# Substitutions in an antibody Fv against toxin RelG

The target is the bacterial toxin RelG: MAWRAELSPRALKQLSKLDKPTARRIIDYLRETASGEDPRSRGKGLTGNLAGLWRYRVGNYRIIASIEDDELLILAINIDHRSRIYR

The starting Fv is: VH: QVQLVQSGAEVKKPGSSVKVSCKASGGDFSLEETSWVRQAPGQGLEYLGEVWPALGLLNYNKKFKGRVTITADKSTSTAYMELSSLRSEDTAVYYCARLGLYGLTPEFNSAYWGQGTMVTVSS VL: DVVMTQSPLSLPVTLGQPASISCRSSQSLLHNDGNTLLNWFQQRPGQSPRRLIYKVSNRASGVPDRFSGSGSGTDFTLKISRVEAEDVGVYYCMQLVGDPLTFGQGTKLEIK

Backbone model:
Amino acid sequence: MAWRAELSPRALKQLSKLDKPTARRIIDYLRETASGEDPRSRGKGLTGNLAGLWRYRVGNYRIIASIEDDELLILAINIDHRSRIYR
Amino acid sequence: QVQLVQSGAEVKKPGSSVKVSCKASGGDFSLEETSWVRQAPGQGLEYLGEVWPALGLLNYNKKFKGRVTITADKSTSTAYMELSSLRSEDTAVYYCARLGLYGLTPEFNSAYWGQGTMVTVSS
Amino acid sequence: DVVMTQSPLSLPVTLGQPASISCRSSQSLLHNDGNTLLNWFQQRPGQSPRRLIYKVSNRASGVPDRFSGSGSGTDFTLKISRVEAEDVGVYYCMQLVGDPLTFGQGTKLEIK
Repeated sequence: MAWRAELSPRALKQLSKLDKPTARRIIDYLRETASGEDPRSRGKGLTGNLAGLWRYRVGNYRIIASIEDDELLILAINIDHRSRIYR
Repeated sequence: QVQLVQSGAEVKKPGSSVKVSCKASGGDFSLEETSWVRQAPGQGLEYLGEVWPALGLLNYNKKFKGRVTITADKSTSTAYMELSSLRSEDTAVYYCARLGLYGLTPEFNSAYWGQGTMVTVSS
Repeated sequence: DVVMTQSPLSLPVTLGQPASISCRSSQSLLHNDGNTLLNWFQQRPGQSPRRLIYKVSNRASGVPDRFSGSGSGTDFTLKISRVEAEDVGVYYCMQLVGDPLTFGQGTKLEIK
């Protein structure tokens, strides 16, 4: 089974505001995660109003993703700086 | 598995323009930057600029002061570099490349170079 | 621009002997994510360049273990423990911190 990673228009816009090395690091992390057998072997499942979504961390950034099992897709929907998250 | 194939050699007169193409096969063209690097005969490597299609990002080496235009066509997975107002010192081999900025593992930290396109500027 | 200075520019080496190439940058190549963004490329005669080393010391896929990289801050070294005939070519360091990306002048390795 082969997973793939995609980025939503929102996530792409967020990445375009980061310096190039940081944006590349985040994209490479997502593609490496998709190359593995289990996209949930990294990161953590979210709860509450974000239940059903998954979170990855790259440096000081958190990536909120939808893991679509039927399509073998990791869809990054939000990328944000860790220091602004109080959970 | 990723391959970058460039357009053929060109002979140009001073003052004209040249447009070199770089077609990618394999990988995800939109999520990768395509960089342009040139090498004059017997000399070193010089960065011209790059495009990162998914992010809508373009970067140019200011040394070329607006003479370089880089574009991408996602539908054909092809990047283009156009150099205008050609001079004899622009005679060089022009490469497209993925310079391999980052990677978490060796298989994701590959750098690929096209075969090069010789551009000769002579009267 | 970040200036990358290589030495020597010409390096004749006897087969089987070690080789060492220095690269110095005009500013630190430490990125704010903690990585040092310095790569090494090899260009064999008549060929396109290929990457040997990324992030100072990591060998790219398919690169023999006789190649090693080291250094930090502004001073970097590429070493070949035992030079082989296929190692003939020009070696370039490149930095990825500053804009534009810049290369060293190149070091031409030849078998004497």

All structures and binding effects described here are computed, not measured.

## L:H31N

Introduce L:H31N and the prediction is a decline in binding. (H: and L: mark the binder's heavy and light chains, each numbered sequentially; target residues have no prefix.) In CDR-L1, L:H31 hydrogen bonds to target D19 and rests against P21. Asparagine can hydrogen bond but has no ring to lay against proline. That may matter, though the variant cannot be placed reliably on the target.

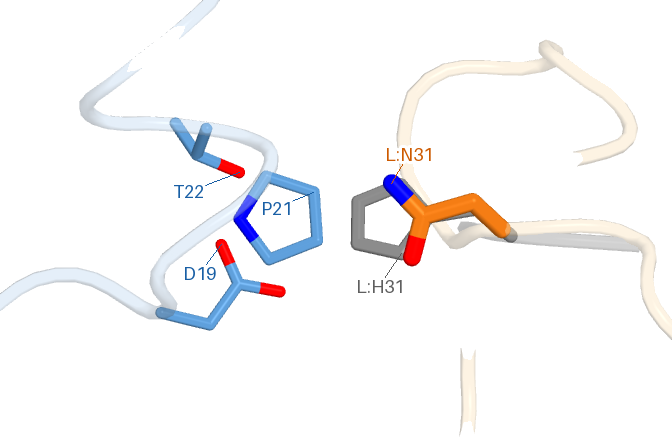
L:H31N overlaid on the parent pose near D19, P21 and T22, with the old side chain gray, the new one orange and target residues blue. These views use one predicted model apiece and draw its polar contacts as dashes; only those that persist from model to model count as bonds in the text.

## H:E33W

H:E33W is expected to weaken binding. The CDR-H1 glutamate forms a salt bridge with target R24. Tryptophan removes the charge and adds bulk, and either could be responsible, since the design has no dependable pose to inspect.

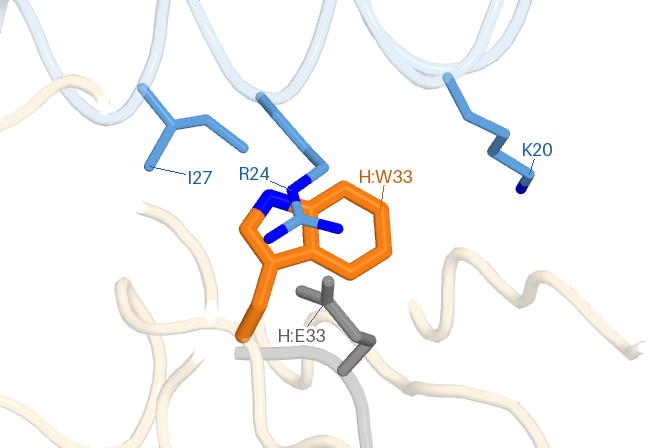
H:E33W with target K20, R24 and I27.

## H:Y102S

The H:Y102S variant should bind about as well as the parent sequence, which is retained. The CDR-H3 tyrosine lies against target P21 and R24, whereas serine only grazes R24 and D28. The ring's contacts seem to bring little net benefit.

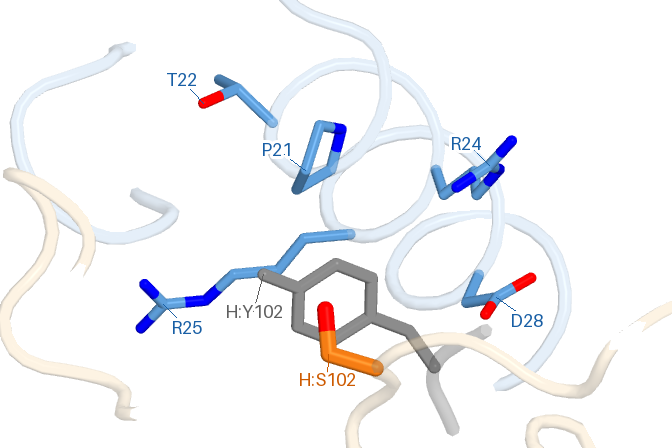
H:Y102S with target P21, R24 and D28.

## H:L55W

With H:L55W, predicted binding declines. This CDR-H2 leucine meets target L12 and L15, a hydrophobic patch on a helix. Tryptophan is also hydrophobic but may be too large for the space; its placement is uncertain.

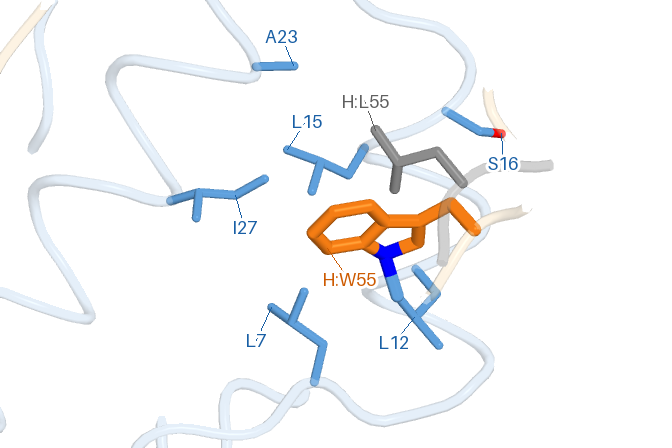
H:L55W with target L7, L12, L15 and I27.

## H:L55Q

H:L55Q is also expected to weaken binding, again without a trustworthy pose. Glutamine is closer to leucine in size, but its polar amide is a poor partner for target L12 and L15. Together, the two designs suggest that both size and nonpolar character matter here.

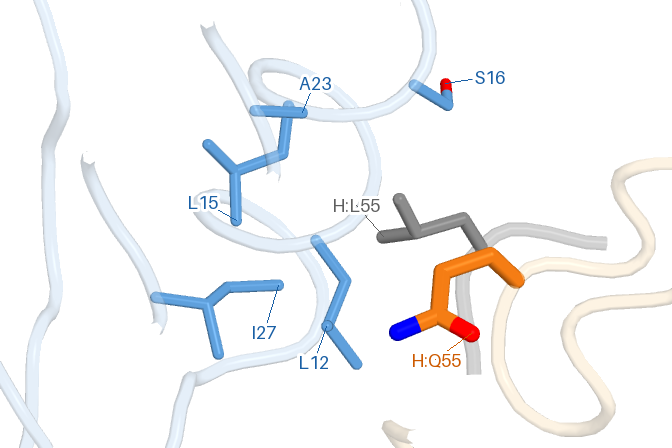
H:L55Q overlaid on the parent pose near target L12, L15 and S16.

## H:E32Y

The H:E32Y variant should bind less tightly than the parent sequence. In CDR-H1, H:E32 forms salt bridges with target R24 and R31. The tyrosine's contacts are unresolved, but a neutral ring cannot replace that charge pairing.

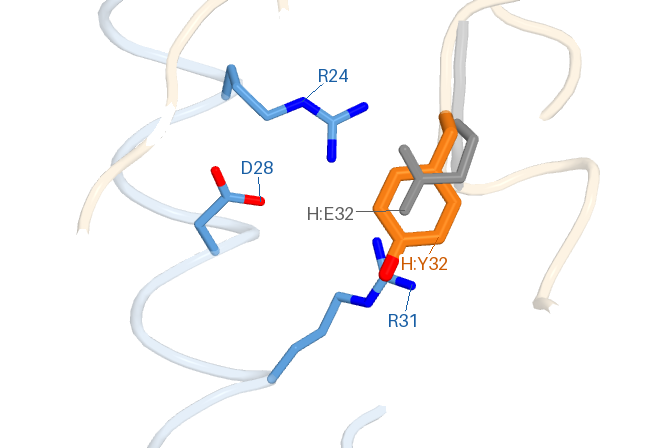
H:E32Y overlaid on the parent pose near target R24, D28 and R31.

## H:F108L

Introduce H:F108L and modelled binding falls. The CDR-H3 phenylalanine covers target R31, E32 and S35 along a helix. Leucine keeps the hydrophobicity but lacks the broad, flat face, so shape may be what counts. No reliable pose is available to check this.

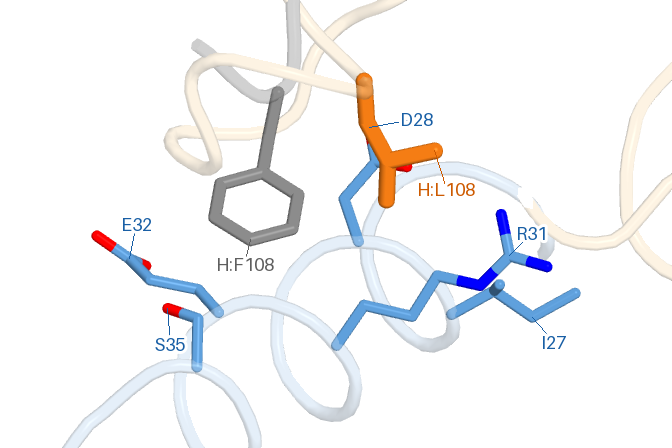
H:F108L with target R31, E32 and S35.

## H:Y102F

H:Y102F is expected to leave binding about as it is. Phenylalanine sits against target P21 and R24 just as tyrosine does, so the hydroxyl appears dispensable. The parent sequence keeps its tyrosine.

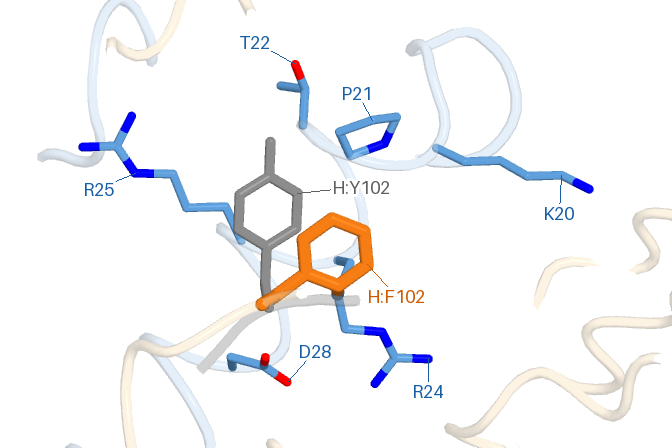
H:Y102F with target P21, R24 and D28.

## H:E32Q

The H:E32Q variant should hold the target less tightly than the parent sequence. Glutamine nearly matches glutamate in shape but cannot form salt bridges with target R24 and R31. Although the bound arrangement is uncertain, this points to charge as the useful property.

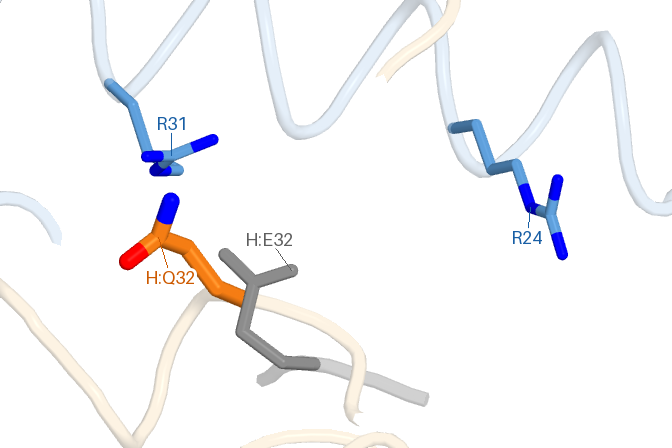
H:E32Q with target R24 and R31.

## H:Y102G

Introduce H:Y102G and predicted binding improves, making this design the parent sequence. The ring's contacts with target P21 and R24 give way to a faint touch on D28, which does not explain the gain. Serine also removes the ring, without benefit, so the advantage may lie in backbone conformations that glycine adopts more easily.

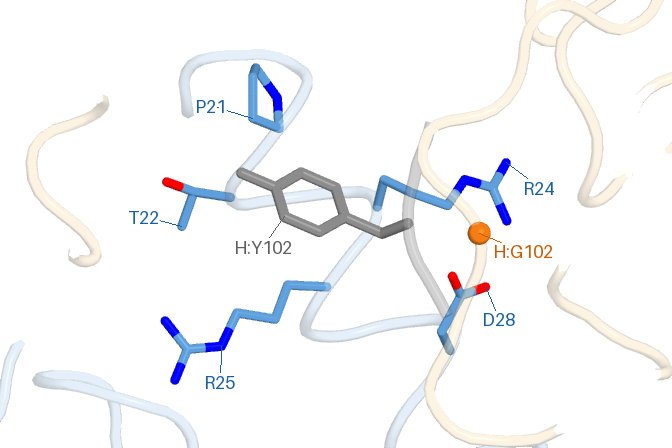
H:Y102G with target P21, R24 and D28.

## H:E32Y on the H:Y102G background

H:E32Y is expected to weaken binding in this parent sequence too. It again removes the charge that pairs with target R24 and R31, and no clear pose emerges. The glycine in CDR-H3 apparently does not relieve the need for this acid.

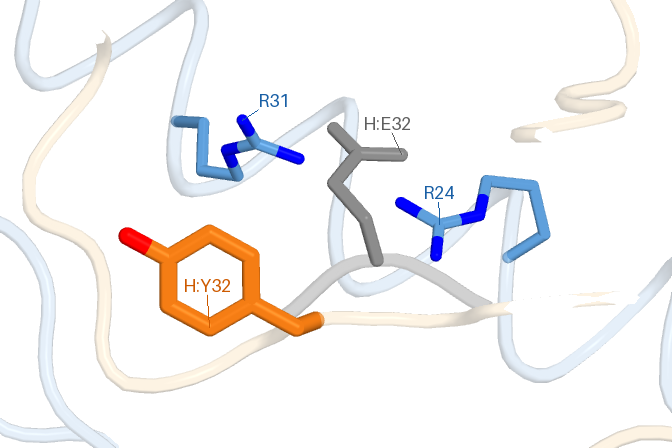
H:E32Y overlaid on the parent pose near target R24 and R31.

## L:D33Q

The L:D33Q variant should bind less tightly than the parent sequence. The CDR-L1 aspartate forms a salt bridge with target R25. Glutamine instead makes a backbone hydrogen bond with R25 and leans on T22 and Y61, while H:F108 loses its contact with target E32. The new interactions seem not to repay those losses.

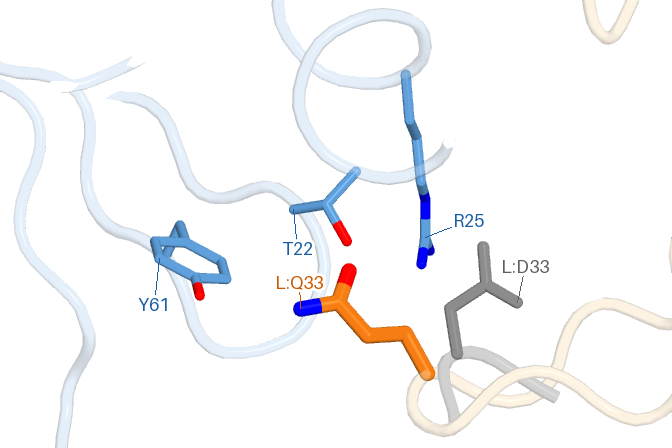
L:D33Q with target T22, R25 and Y61.

## H:L57K

With H:L57K, computed binding improves, and the substitution joins H:Y102G in the parent sequence. The CDR-H2 leucine simply rests against target S16. Lysine keeps that contact and adds hydrogen bonds to the backbone of S16 and L18. Its long chain ends in an amine suited to backbone carbonyls, which plausibly outweighs the loss of contact between H:L55 and target L12.

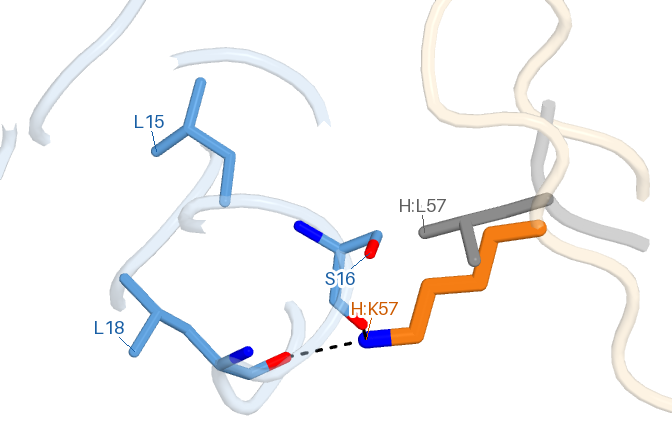
H:L57K with target L15, S16 and L18.

## H:K57V

H:K57V is expected to weaken binding, so lysine stays. Valine still touches target S16 but loses the hydrogen bonds to the S16 and L18 backbone. Both leucine and valine fall short of lysine, supporting the idea that this position rewards a donor with reach.

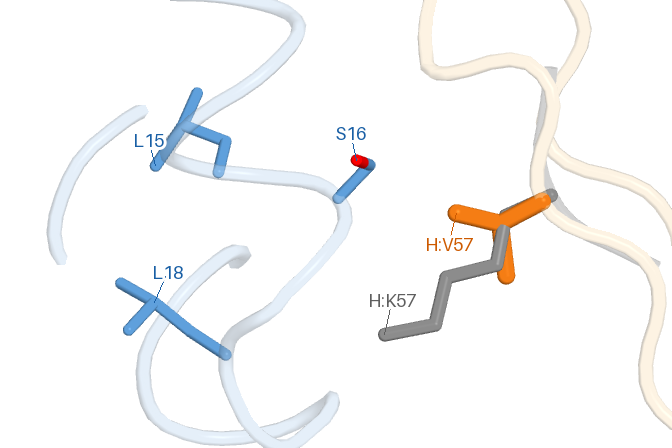
H:K57V with target L15, S16 and L18.

## H:L101G

The H:L101G variant should bind far more tightly than the parent sequence, and it is carried forward. The CDR-H3 leucine lies against target K20, while glycine only brushes R24 and D28. The gains appear elsewhere: H:L104 picks up packing and a backbone hydrogen bond with target E32, and H:L55 regains target L12. A glycine beside H:G102 may let the loop settle more closely along the helix.

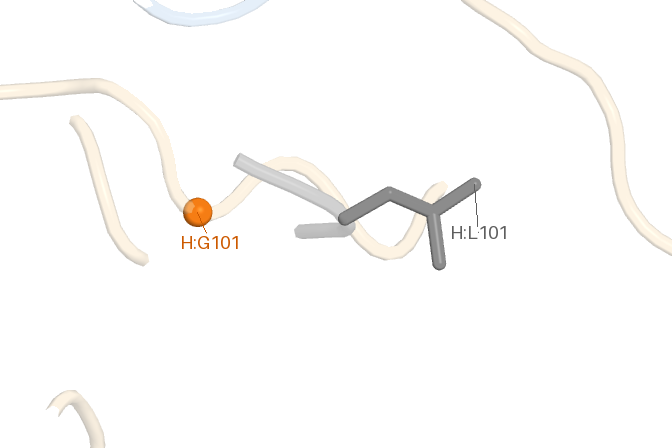
H:L101G, with the previous binder overlaid on the new pose.

## H:T105R

Introduce H:T105R and the prediction is weaker binding. This CDR-H3 threonine sits against target E32 and makes both backbone and side-chain hydrogen bonds with it. Arginine preserves the packing and the backbone bond but loses the side-chain bond, and no salt bridge replaces it. A short, well-placed hydroxyl seems more useful here than an opposite charge on a long chain.

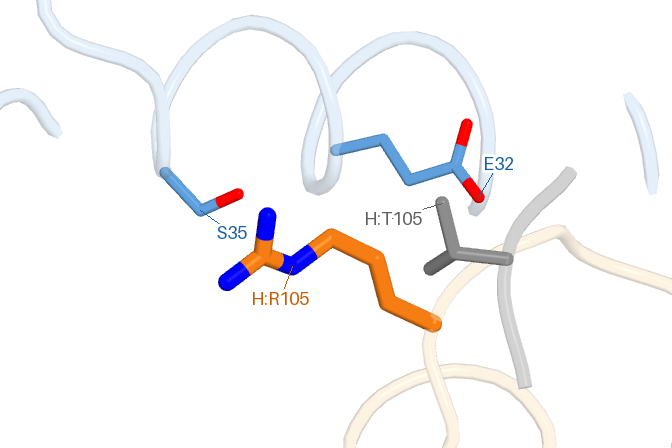
H:T105R with target E32 and S35.

## H:W52T

H:W52T is expected to weaken binding. The CDR-H2 tryptophan spans target K20, A23, R24 and I27, whereas threonine makes no lasting contact. H:L31 also loses its packing against I27, as does H:K57 against S16, although H:D28 gains contact with R31. The large ring probably both covers the helix and helps position its neighbours.

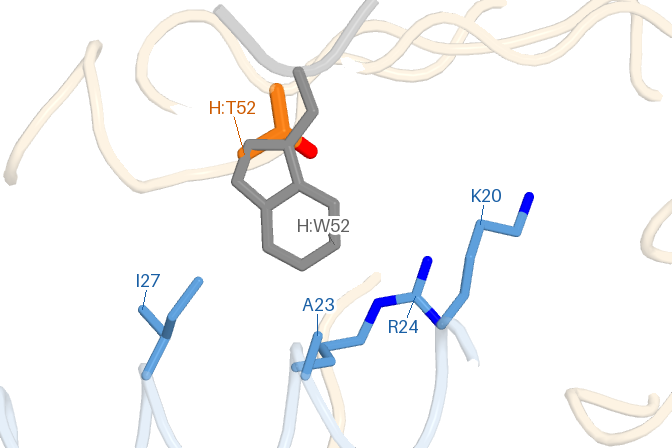
H:W52T with target K20, A23, R24 and I27.

## H:W52F

The H:W52F variant should bind far less tightly than the parent sequence. Phenylalanine retains only target I27 among tryptophan's partners, and H:L31 and H:K57 lose the same packing as with threonine. An aromatic ring alone appears insufficient. The contacts do not explain why this loss is larger than threonine's.

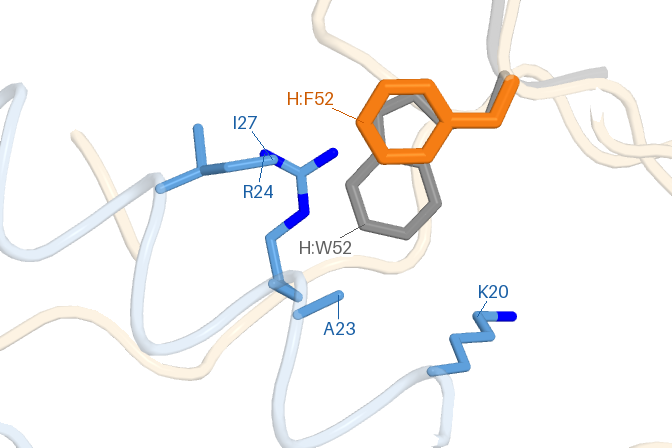
H:W52F with target K20, A23, R24 and I27.

## What RelG wants from a binder

The best design carries H:L57K, H:L101G and H:Y102G. Its interface is modelled with confidence, and it is predicted to bind far better than the starting Fv.

Its sequence is: VH: QVQLVQSGAEVKKPGSSVKVSCKASGGDFSLEETSWVRQAPGQGLEYLGEVWPALGKLNYNKKFKGRVTITADKSTSTAYMELSSLRSEDTAVYYCARLGGGGLTPEFNSAYWGQGTMVTVSS VL: DVVMTQSPLSLPVTLGQPASISCRSSQSLLHNDGNTLLNWFQQRPGQSPRRLIYKVSNRASGVPDRFSGSGSGTDFTLKISRVEAEDVGVYYCMQLVGDPLTFGQGTKLEIK

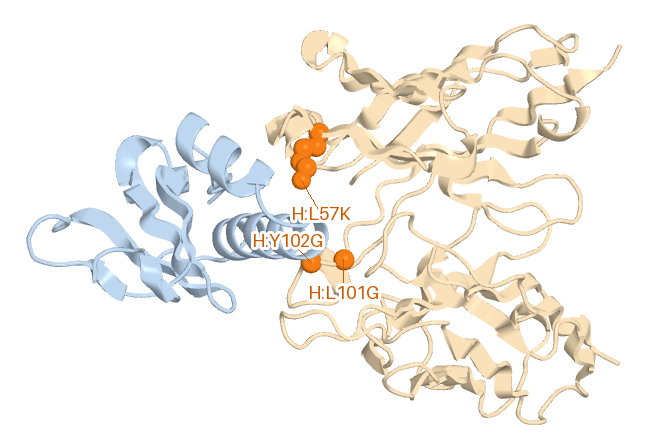
The final complex, with the target pale blue, the binder pale orange and the substituted positions as orange spheres.

The predictions favor acidic side chains facing the target's basic ones: H:E32 with R24 and R31, H:E33 with R24, and L:D33 with R25. Every neutral replacement tried at these positions lowers predicted binding. H:E50 pairs similarly with K20, though its contribution is untested.

Around these charges, they favor closely fitted shapes: tryptophan at H:52 across K20, A23, R24 and I27, leucine at H:55 against L12 and L15, phenylalanine at H:108 over R31, E32 and S35, and histidine at L:31 beside D19 and P21. Hydrogen bond donors need suitable reach, with a long lysine at H:57 for the S16 and L18 backbone and a short threonine at H:105 for E32.

In CDR-H3, they favor glycine at H:101 and H:102. In the final model, H:G102 and H:G103 make backbone hydrogen bonds with target D28, and H:L104 and H:T105 do so with target E32. The choices to avoid are bulky side chains at H:101 and H:102, neutralizing the acids, shrinking the rings at H:52 and H:108, and making H:55 larger or polar.